An arginine on a strand of the flagellar protein FlbD, from Lachnospiraceae, offers a binder two kinds of contact: a charged tip and a hydrocarbon stem. The starting antibody Fv meets it with a glutamate and a methionine. All structures and outcomes here come from computation, not measurement.

Target: MVILTKLNDQRIVINEDQVECIDLIPESKVIMMNGRFHVVKETPEEIIQKTIEYKGAISGIRTNKVSIEA

Starting design: VH: EVQLVESGGGLVQPGGSLRLSCAASGFKFSIHVMNWVRQAPGKGLEWVGEIMNKVGKYTTHYAESVKGRFTISRDDSKNSLYLQMNSLKTEDTAVYYCARDDFVFLNEYYFVTYLDPWGQGTTVTVSS VL: DIVMTQTPLSLSVTPGQPASISCKSSQSVLDDDGYNFLNWVLQKPGQSPQRLIYEASKRFSGVPDRFSGSGSGTDFTLKISRVEAEDVGVYYCMQHYIRITFGQGTKLEIK

Here is the predicted structure of the unmutated complex.
Amino acid sequence: MVILTKLNDQRIVINEDQVECIDLIPESKVIMMNGRFHVVKETPEEIIQKTIEYKGAISGIRTNKVSIEA
Amino acid sequence: EVQLVESGGGLVQPGGSLRLSCAASGFKFSIHVMNWVRQAPGKGLEWVGEIMNKVGKYTTHYAESVKGRFTISRDDSKNSLYLQMNSLKTEDTAVYYCARDDFVFLNEYYFVTYLDPWGQGTTVTVSS
Amino acid sequence: DIVMTQTPLSLSVTPGQPASISCKSSQSVLDDDGYNFLNWVLQKPGQSPQRLIYEASKRFSGVPDRFSGSGSGTDFTLKISRVEAEDVGVYYCMQHYIRITFGQGTKLEIK
Repeated sequence: MVILTKLNDQRIVINEDQVECIDLIPESKVIMMNGRFHVVKETPEEIIQKTIEYKGAISGIRTNKVSIEA
Repeated sequence: EVQLVESGGGLVQPGGSLRLSCAASGFKFSIHVMNWVRQAPGKGLEWVGEIMNKVGKYTTHYAESVKGRFTISRDDSKNSLYLQMNSLKTEDTAVYYCARDDFVFLNEYYFVTYLDPWGQGTTVTVSS
Repeated sequence: DIVMTQTPLSLSVTPGQPASISCKSSQSVLDDDGYNFLNWVLQKPGQSPQRLIYEASKRFSGVPDRFSGSGSGTDFTLKISRVEAEDVGVYYCMQHYIRITFGQGTKLEIK
């Protein structure tokens, strides 16, 4: 789960495993695998860093996926 | 068991300062956004502010009524949330709760947040 | 800030009778994906608040099915089909769309 900030300051919580790609326009456009998208204030680097840190924070339970995606 | 315990409440004069603590246990504190909510005697609930987790860069947001006077901080190594209250006013008299942002699934793509659990509260009285 | 307005502020109900609580927001809490960022919270006498309803109409686990939430955008309703003694307390609507704000609370009493 990753918390992102829309341009109107709404916080959204997305399943990062369902992100298809991030378009680099003036702001980040996070495109979900269901075809929906969110325009967010976080840069792609910030989104990637949030994903890495979240998966690292829960990996003490068990997952090799966090190591691959980091 | 998931638990939040507030402490540090007391009697303080207007213009004074007080620091509240919230001790967390039974869950992974470091991944959760944390909140302070207060309740004046005989009144409703009022959100005070939030602090994001590390991935949110510990960003804070405050209700307008406390902005500039209150500071929320956290220490993830101690599973602890703090509220520093400065320039206290009589209208700040309340029971102060800490509350965890938890998540519930809407579908496989999105989650919504809610406050659970809440602590038992600690009482702050601002009086001459 | 999004202002949440509840009506009534106090409600006295005979056991077994229905109850209805209105909550209105000063601006929409419906997001672009069609989800309402509206929760209901119950504070029983002498207790800390507890979760009741999320996303306007979805009950948390352990919440009896006599509780139902409805509405969208700016207008929301919590209904209790048959009030029981354990339902006494103060009910708050809460938006989590932009920051957090609570309604004033509705005190439910048994007469």

Binder residues are marked HC (heavy chain) or LC (light chain), and unmarked residues belong to the target. Numbering is sequential along each chain. The parent is the best design so far.

Problem 1. HC Tyr109, in CDR-H3, shares a backbone hydrogen bond with Asn15 and rests against Gln18, Met33 and Asn34. What does HC Y109G do?

Solution. It ranks worse, and the model cannot place the glycine reliably. Losing the ring probably costs packing and loosens the loop.

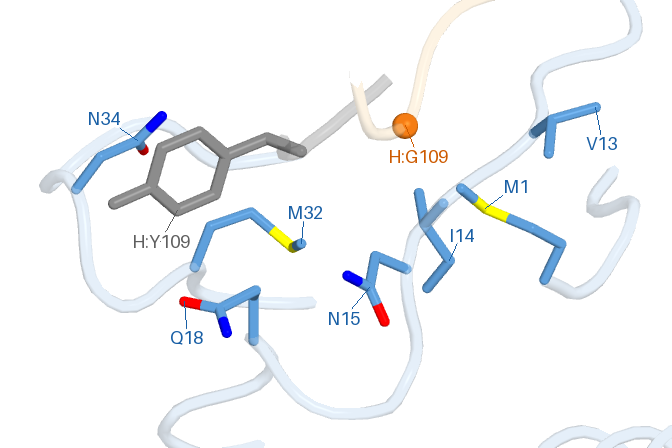
HC Y109G near Asn15, Gln18 and Asn34, with the old residue gray, the new one orange and the target blue. Each close-up shows one of several predicted models, with close polar atoms joined by dashes; the text counts only contacts that most of the models share.

Problem 2. HC Glu108 hydrogen-bonds to Asn15 through its backbone. Does shortening its side chain with HC E108D matter?

Solution. The change is predicted to be deleterious. The aspartate's position is uncertain, and a backbone contact does not explain why length matters.

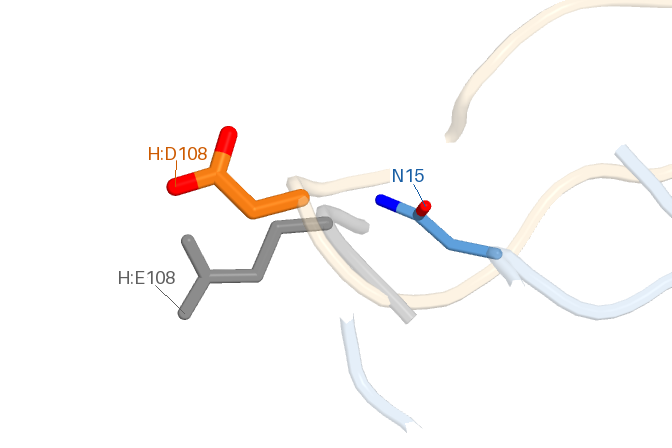
HC E108D beside Asn15, overlaid on the parent's pose.

Problem 3. HC Gly56, in CDR-H2, only grazes Lys50 on a target helix. How does HC G56N fare?

Solution. It ranks better and becomes the parent. The new amide hydrogen-bonds to Lys50, a plausible source of the gain. Elsewhere, HC Ile31 now meets Ile58, and LC Asp31 bonds to Gln10.

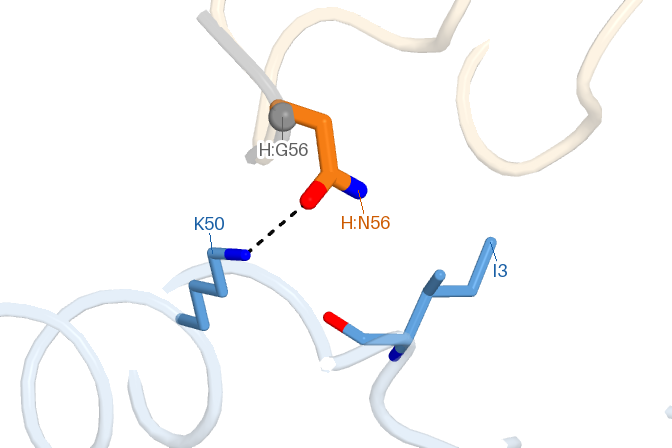
HC G56N with Ile3 and Lys50.

Problem 4. HC Lys28 lies against Ala57 and Ile61 and bonds to the Ala57 backbone, while HC Tyr109 covers Gln18, Met33 and Asn34. What follows from HC K28V/Y109V?

Solution. The pair is inferior by the score. HC Val28 hardly reaches Ile61. HC Val109 keeps the backbone bond but trades Met33 for Met32, which HC Tyr110 releases. Either shortened side chain could be responsible.

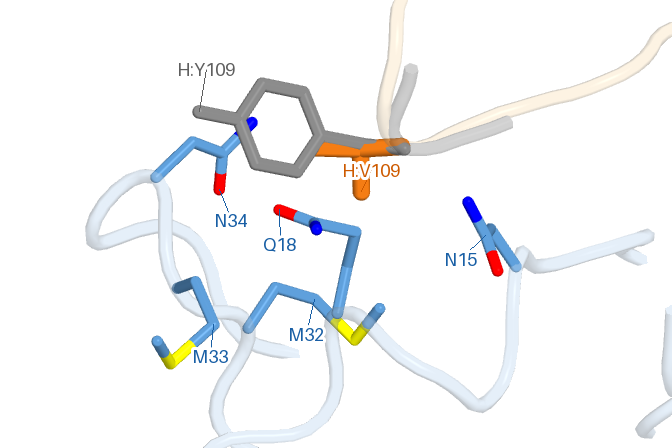
HC Y109V with Gln18, Met32, Met33 and Asn34.

Problem 5. LC Asp31, in CDR-L1, hydrogen-bonds to Gln10. What is the effect of LC D31Y?

Solution. By the model, the variant is far less likely to bind. The tyrosine has no dependable placement, perhaps because a bulky ring cannot reproduce a small carboxylate's bond.

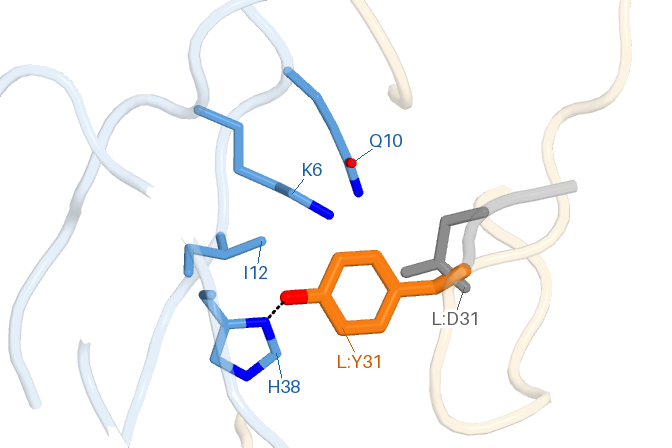
LC D31Y with Lys6, Gln10 and His38.

Problem 6. HC Phe111 sits among Met1, Val13, Asn15 and Ile68, pairing its backbone with that of Val13. How does HC F111M compare?

Solution. It ranks worse. Methionine retains the backbone bond and most of the packing but loses Ile68. A flexible chain probably fills this space less well than a flat ring.

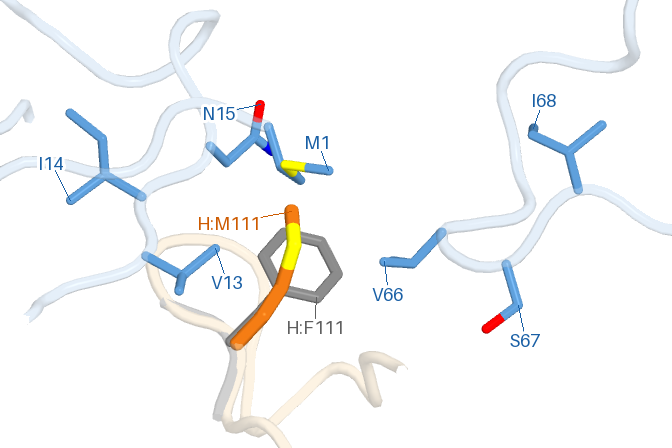
HC F111M with Met1, Val13, Asn15 and Ile68.

Problem 7. What if HC F111K instead replaces that ring, beside Met1 and Val13, with lysine?

Solution. This is expected to hurt greatly. No reliable pose emerges for the lysine, whose charge is probably costly to bury in a largely nonpolar patch.

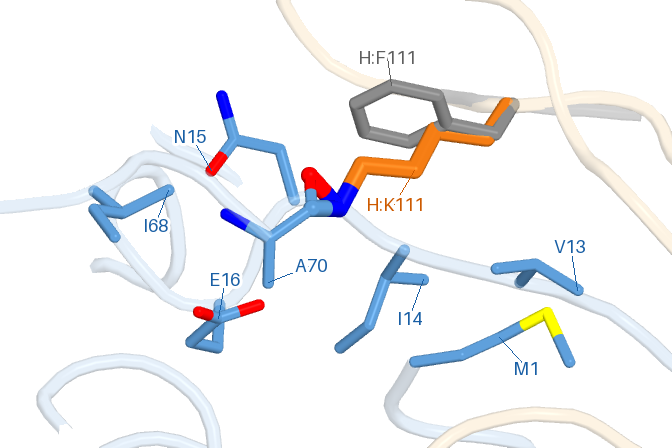
HC F111K with Met1, Val13 and Ile14.

Problem 8. HC Y109D puts an acid where tyrosine meets Gln18, Met33 and Asn34. What happens?

Solution. The variant is inferior by the score. Aspartate keeps the backbone bond, hydrogen-bonds to Asn34 and forms a salt bridge with Arg36. However, it exchanges Met33 for Met32, HC Tyr110 loses Ile14 and Met32, and HC Ile31 loses Ile58. The new polar bonds apparently do not repay the lost packing.

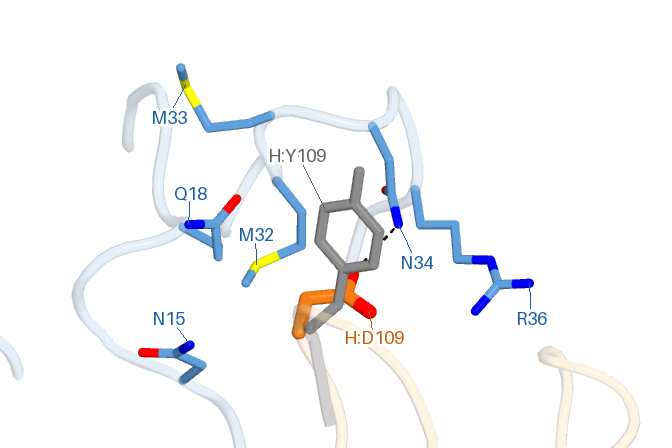
HC Y109D with Gln18, Asn34 and Arg36.

Problem 9. LC D31H swaps the aspartate bonded to Gln10 for histidine. Where does it rank?

Solution. It ranks far worse, with the histidine's position unresolved. Both rings tried here can form hydrogen bonds, so small size or negative charge may be what counts.

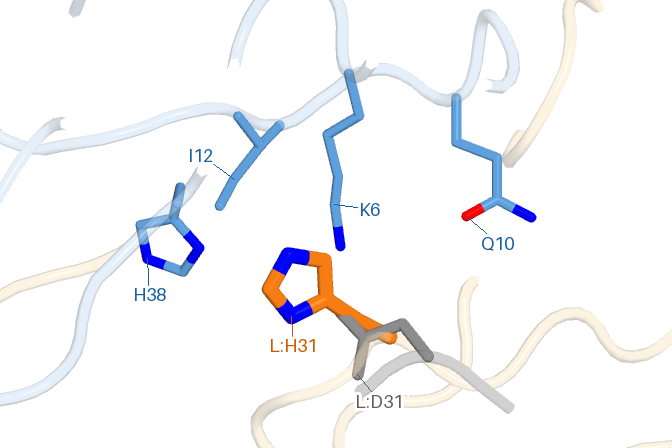
LC D31H with Lys6, Gln10 and Ile12.

Problem 10. HC Phe103, in CDR-H3, nestles against Met1, Ile3 and Val13. What does HC F103R bring?

Solution. The change is predicted to be strongly deleterious. The model finds no settled place for arginine, whose charge probably suits these hydrophobic neighbors poorly.

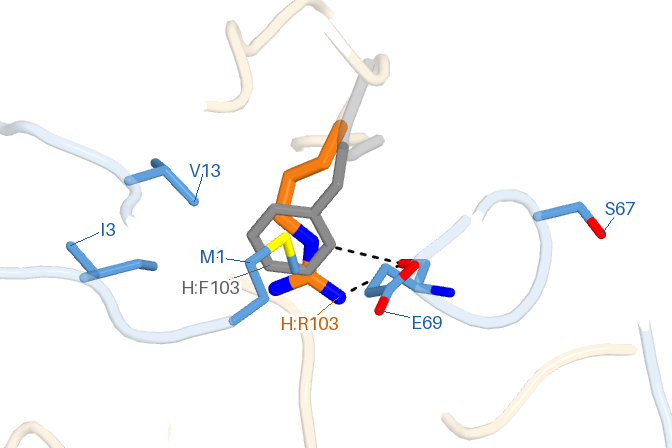
HC F103R with Met1, Ile3 and Val13.

Problem 11. HC Y109A leaves a methyl group where tyrosine spans Gln18, Met33 and Asn34. How does the design respond?

Solution. It is less likely to bind, by the model. Alanine holds the Asn15 bond and Gln18 but misses Met33 and Asn34, probably for lack of reach. Elsewhere, LC Asp32 gains a salt bridge to Lys6 and LC Ile98 meets Asp9, while LC Asp31 loses its Gln10 bond and HC Lys28 its packing against Ala57.

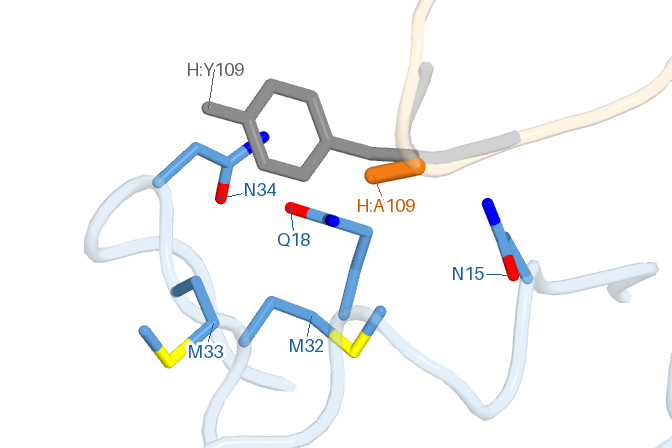
HC Y109A with Gln18, Met33 and Asn34.

Problem 12. HC Val33, in CDR-H1, just brushes Ile3. What comes of enlarging it with HC V33W?

Solution. The variant ranks far worse. Tryptophan contacts Ile3 and Arg11, but HC Met52 loses Ile3, HC Ile31 loses Ile58, and HC Lys28 no longer bonds to Ala57. The large ring seems to displace its neighbors.

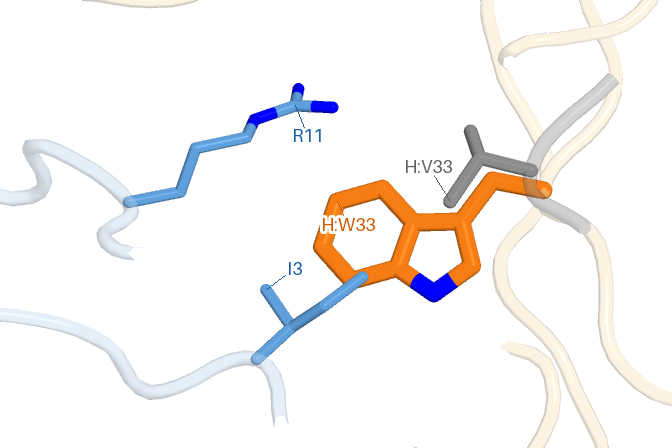
HC V33W with Ile3 and Arg11.

Problem 13. HC Met52 leans on Ile3 and Arg11. HC Tyr110 touches Ile14, Met32 and His38, hydrogen-bonding to the last. How does HC M52K/Y110I fare?

Solution. It is far inferior by the score, and neither new residue can be placed with confidence. Lysine may repel Arg11, and isoleucine lacks tyrosine's ring and hydroxyl, but the trial cannot separate these effects.

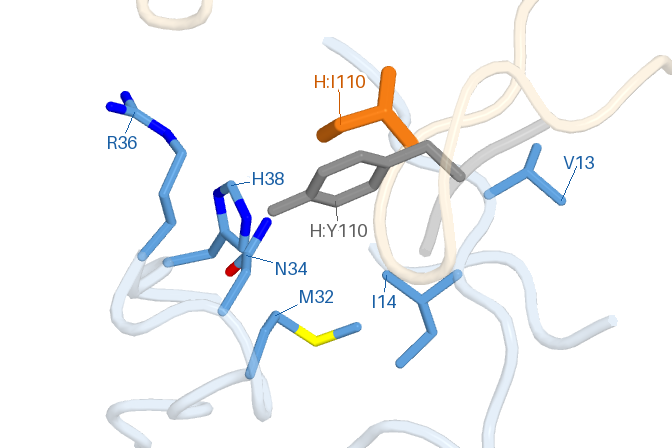
HC Y110I with Ile14, Met32 and His38, overlaid on the parent's pose.

Problem 14. HC Y109R offers a long, positive side chain to the tyrosine's partners Gln18, Met33 and Asn34. What results?

Solution. The change is expected to hurt badly, and the arginine's pose is uncertain. Besides giving up the ring's packing, it may be repelled by nearby Arg36.

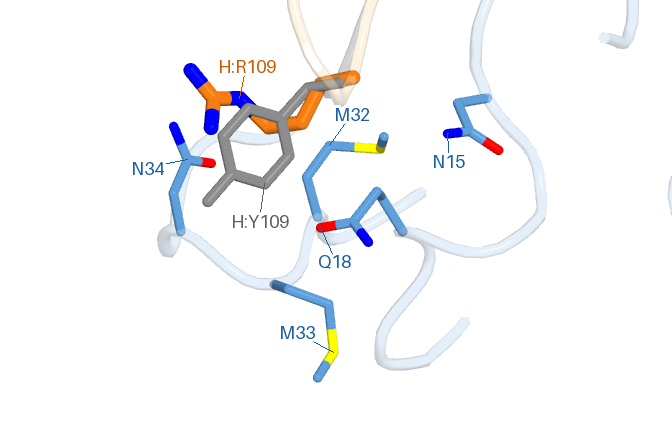
HC Y109R with Asn15, Gln18 and Met33.

Problem 15. HC Lys28 contacts Ala57 and Ile61, and HC Phe105 only skims Glu69. What does HC K28T/F105R do?

Solution. The pair is predicted to be beneficial, and both changes pass into the parent. HC Thr28 keeps Ile61 but gives up Ala57, while HC Arg105 scarcely reaches Asn15. Replacing a little-used hydrophobic ring may help, but the contacts do not explain the gain, and neither change can be credited alone.

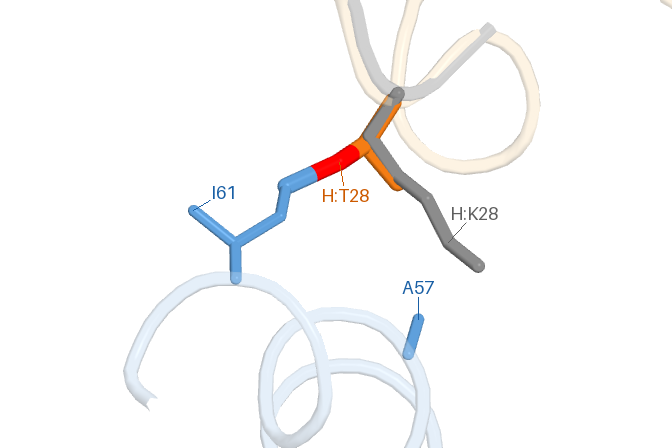
HC K28T with Ala57 and Ile61.

Problem 16. HC Asn56 hydrogen-bonds to Lys50. How does HC N56F compare?

Solution. It ranks far worse. The ring lies against Ile3 and Lys50 but cannot make the bond. HC Thr28 gains Ala57, whereas HC Ile31 loses Ile58 and HC His61 loses a hydrogen bond to Arg11. Since asparagine also outranks glycine, a polar partner for Lys50 appears to matter more than bulk.

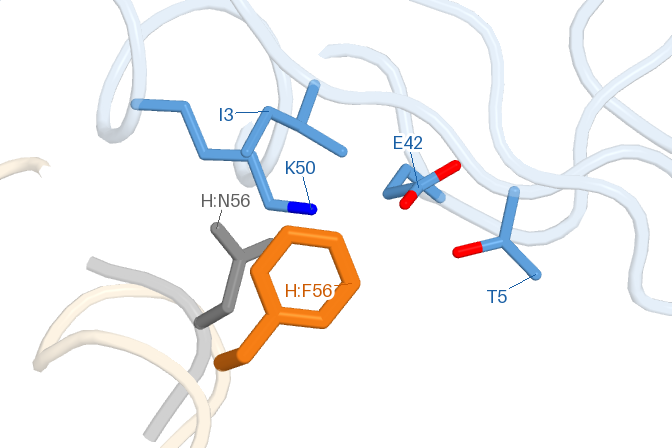
HC N56F with Ile3, Thr5 and Lys50.

Problem 17. HC N56H/F103R alters both the amide bonded to Lys50 and the ring against Met1, Ile3 and Val13. What is the outcome?

Solution. The model makes binding far less likely and places neither residue reliably. HC F103R could suffice, given trial 10, so the histidine's own effect is unknown.

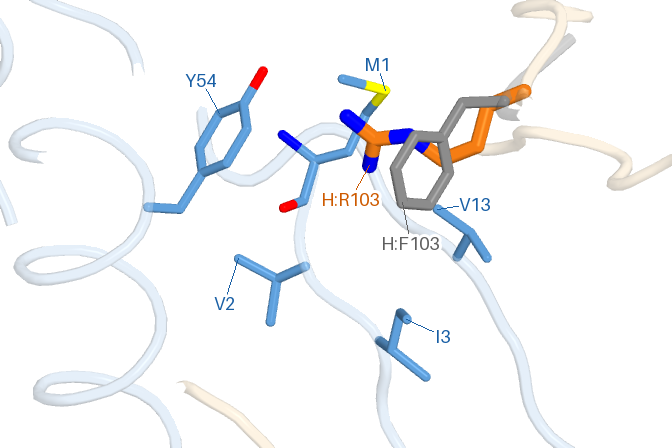
HC F103R with Met1, Ile3 and Val13, overlaid on the parent's pose.

Problem 18. HC Ile31, in CDR-H1, rests on Ile58 in a target helix. Does moving its branch point with HC I31L matter?

Solution. The variant is superior by the score and is kept. Leucine contacts Ile61 instead, and the bond from HC His61 to Arg11 disappears. Leucine's shape may fit the helix better, though the contacts alone do not show why.

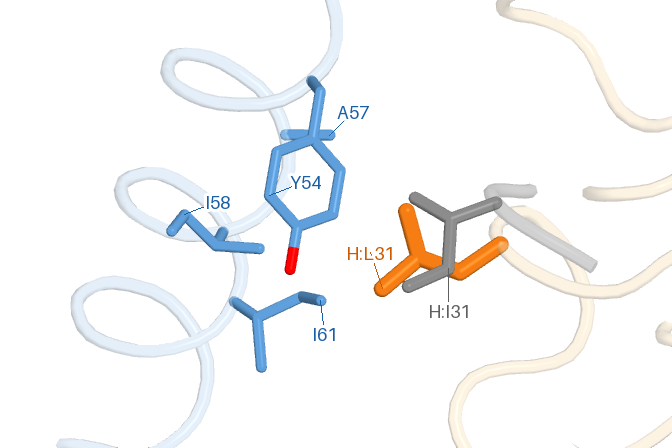
HC I31L with Tyr54, Ala57, Ile58 and Ile61.

The best design overall carries HC K28T/I31L/G56N/F105R. It ranks far better than the start, and its interface is predicted with confidence.

Final design: VH: EVQLVESGGGLVQPGGSLRLSCAASGFTFSLHVMNWVRQAPGKGLEWVGEIMNKVNKYTTHYAESVKGRFTISRDDSKNSLYLQMNSLKTEDTAVYYCARDDFVRLNEYYFVTYLDPWGQGTTVTVSS VL: DIVMTQTPLSLSVTPGQPASISCKSSQSVLDDDGYNFLNWVLQKPGQSPQRLIYEASKRFSGVPDRFSGSGSGTDFTLKISRVEAEDVGVYYCMQHYIRITFGQGTKLEIK

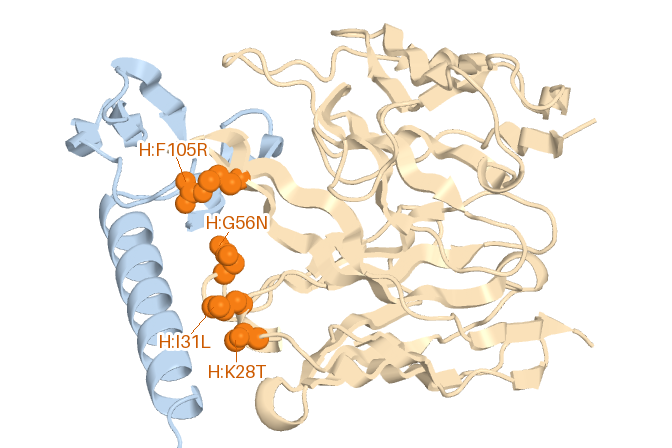
The final complex, with the target pale blue, the binder pale orange and side chains that differ from the start as orange spheres.

The predictions favor an aromatic CDR-H3 against this target. Phenylalanines at HC 103 and 111 cover the nonpolar patch around Met1 and Val13. Tyrosine at HC 109 spans Gln18, Met33 and Asn34 and outranks every replacement tried. HC Tyr110 engages Ile14, Met32 and His38, although it is never tested alone. Backbone bonds to Val13 and Asn15 hold this loop against the target.

Around that core, the model prefers compact polar partners: asparagine at HC 56 for Lys50 and aspartate at LC 31 for Gln10. HC Glu50 and LC Asp33, both untested, form modelled salt bridges with Arg11 and Arg36, respectively. At Ile61 the favored design uses leucine at HC 31 and threonine at HC 28, the latter assessed only together with arginine at HC 105.

The predictions argue against positive charge at HC 103, 109 or 111, rings at LC 31, tryptophan at HC 33 and phenylalanine at HC 56. An added contact is not expected to help much if it costs neighboring residues their packing.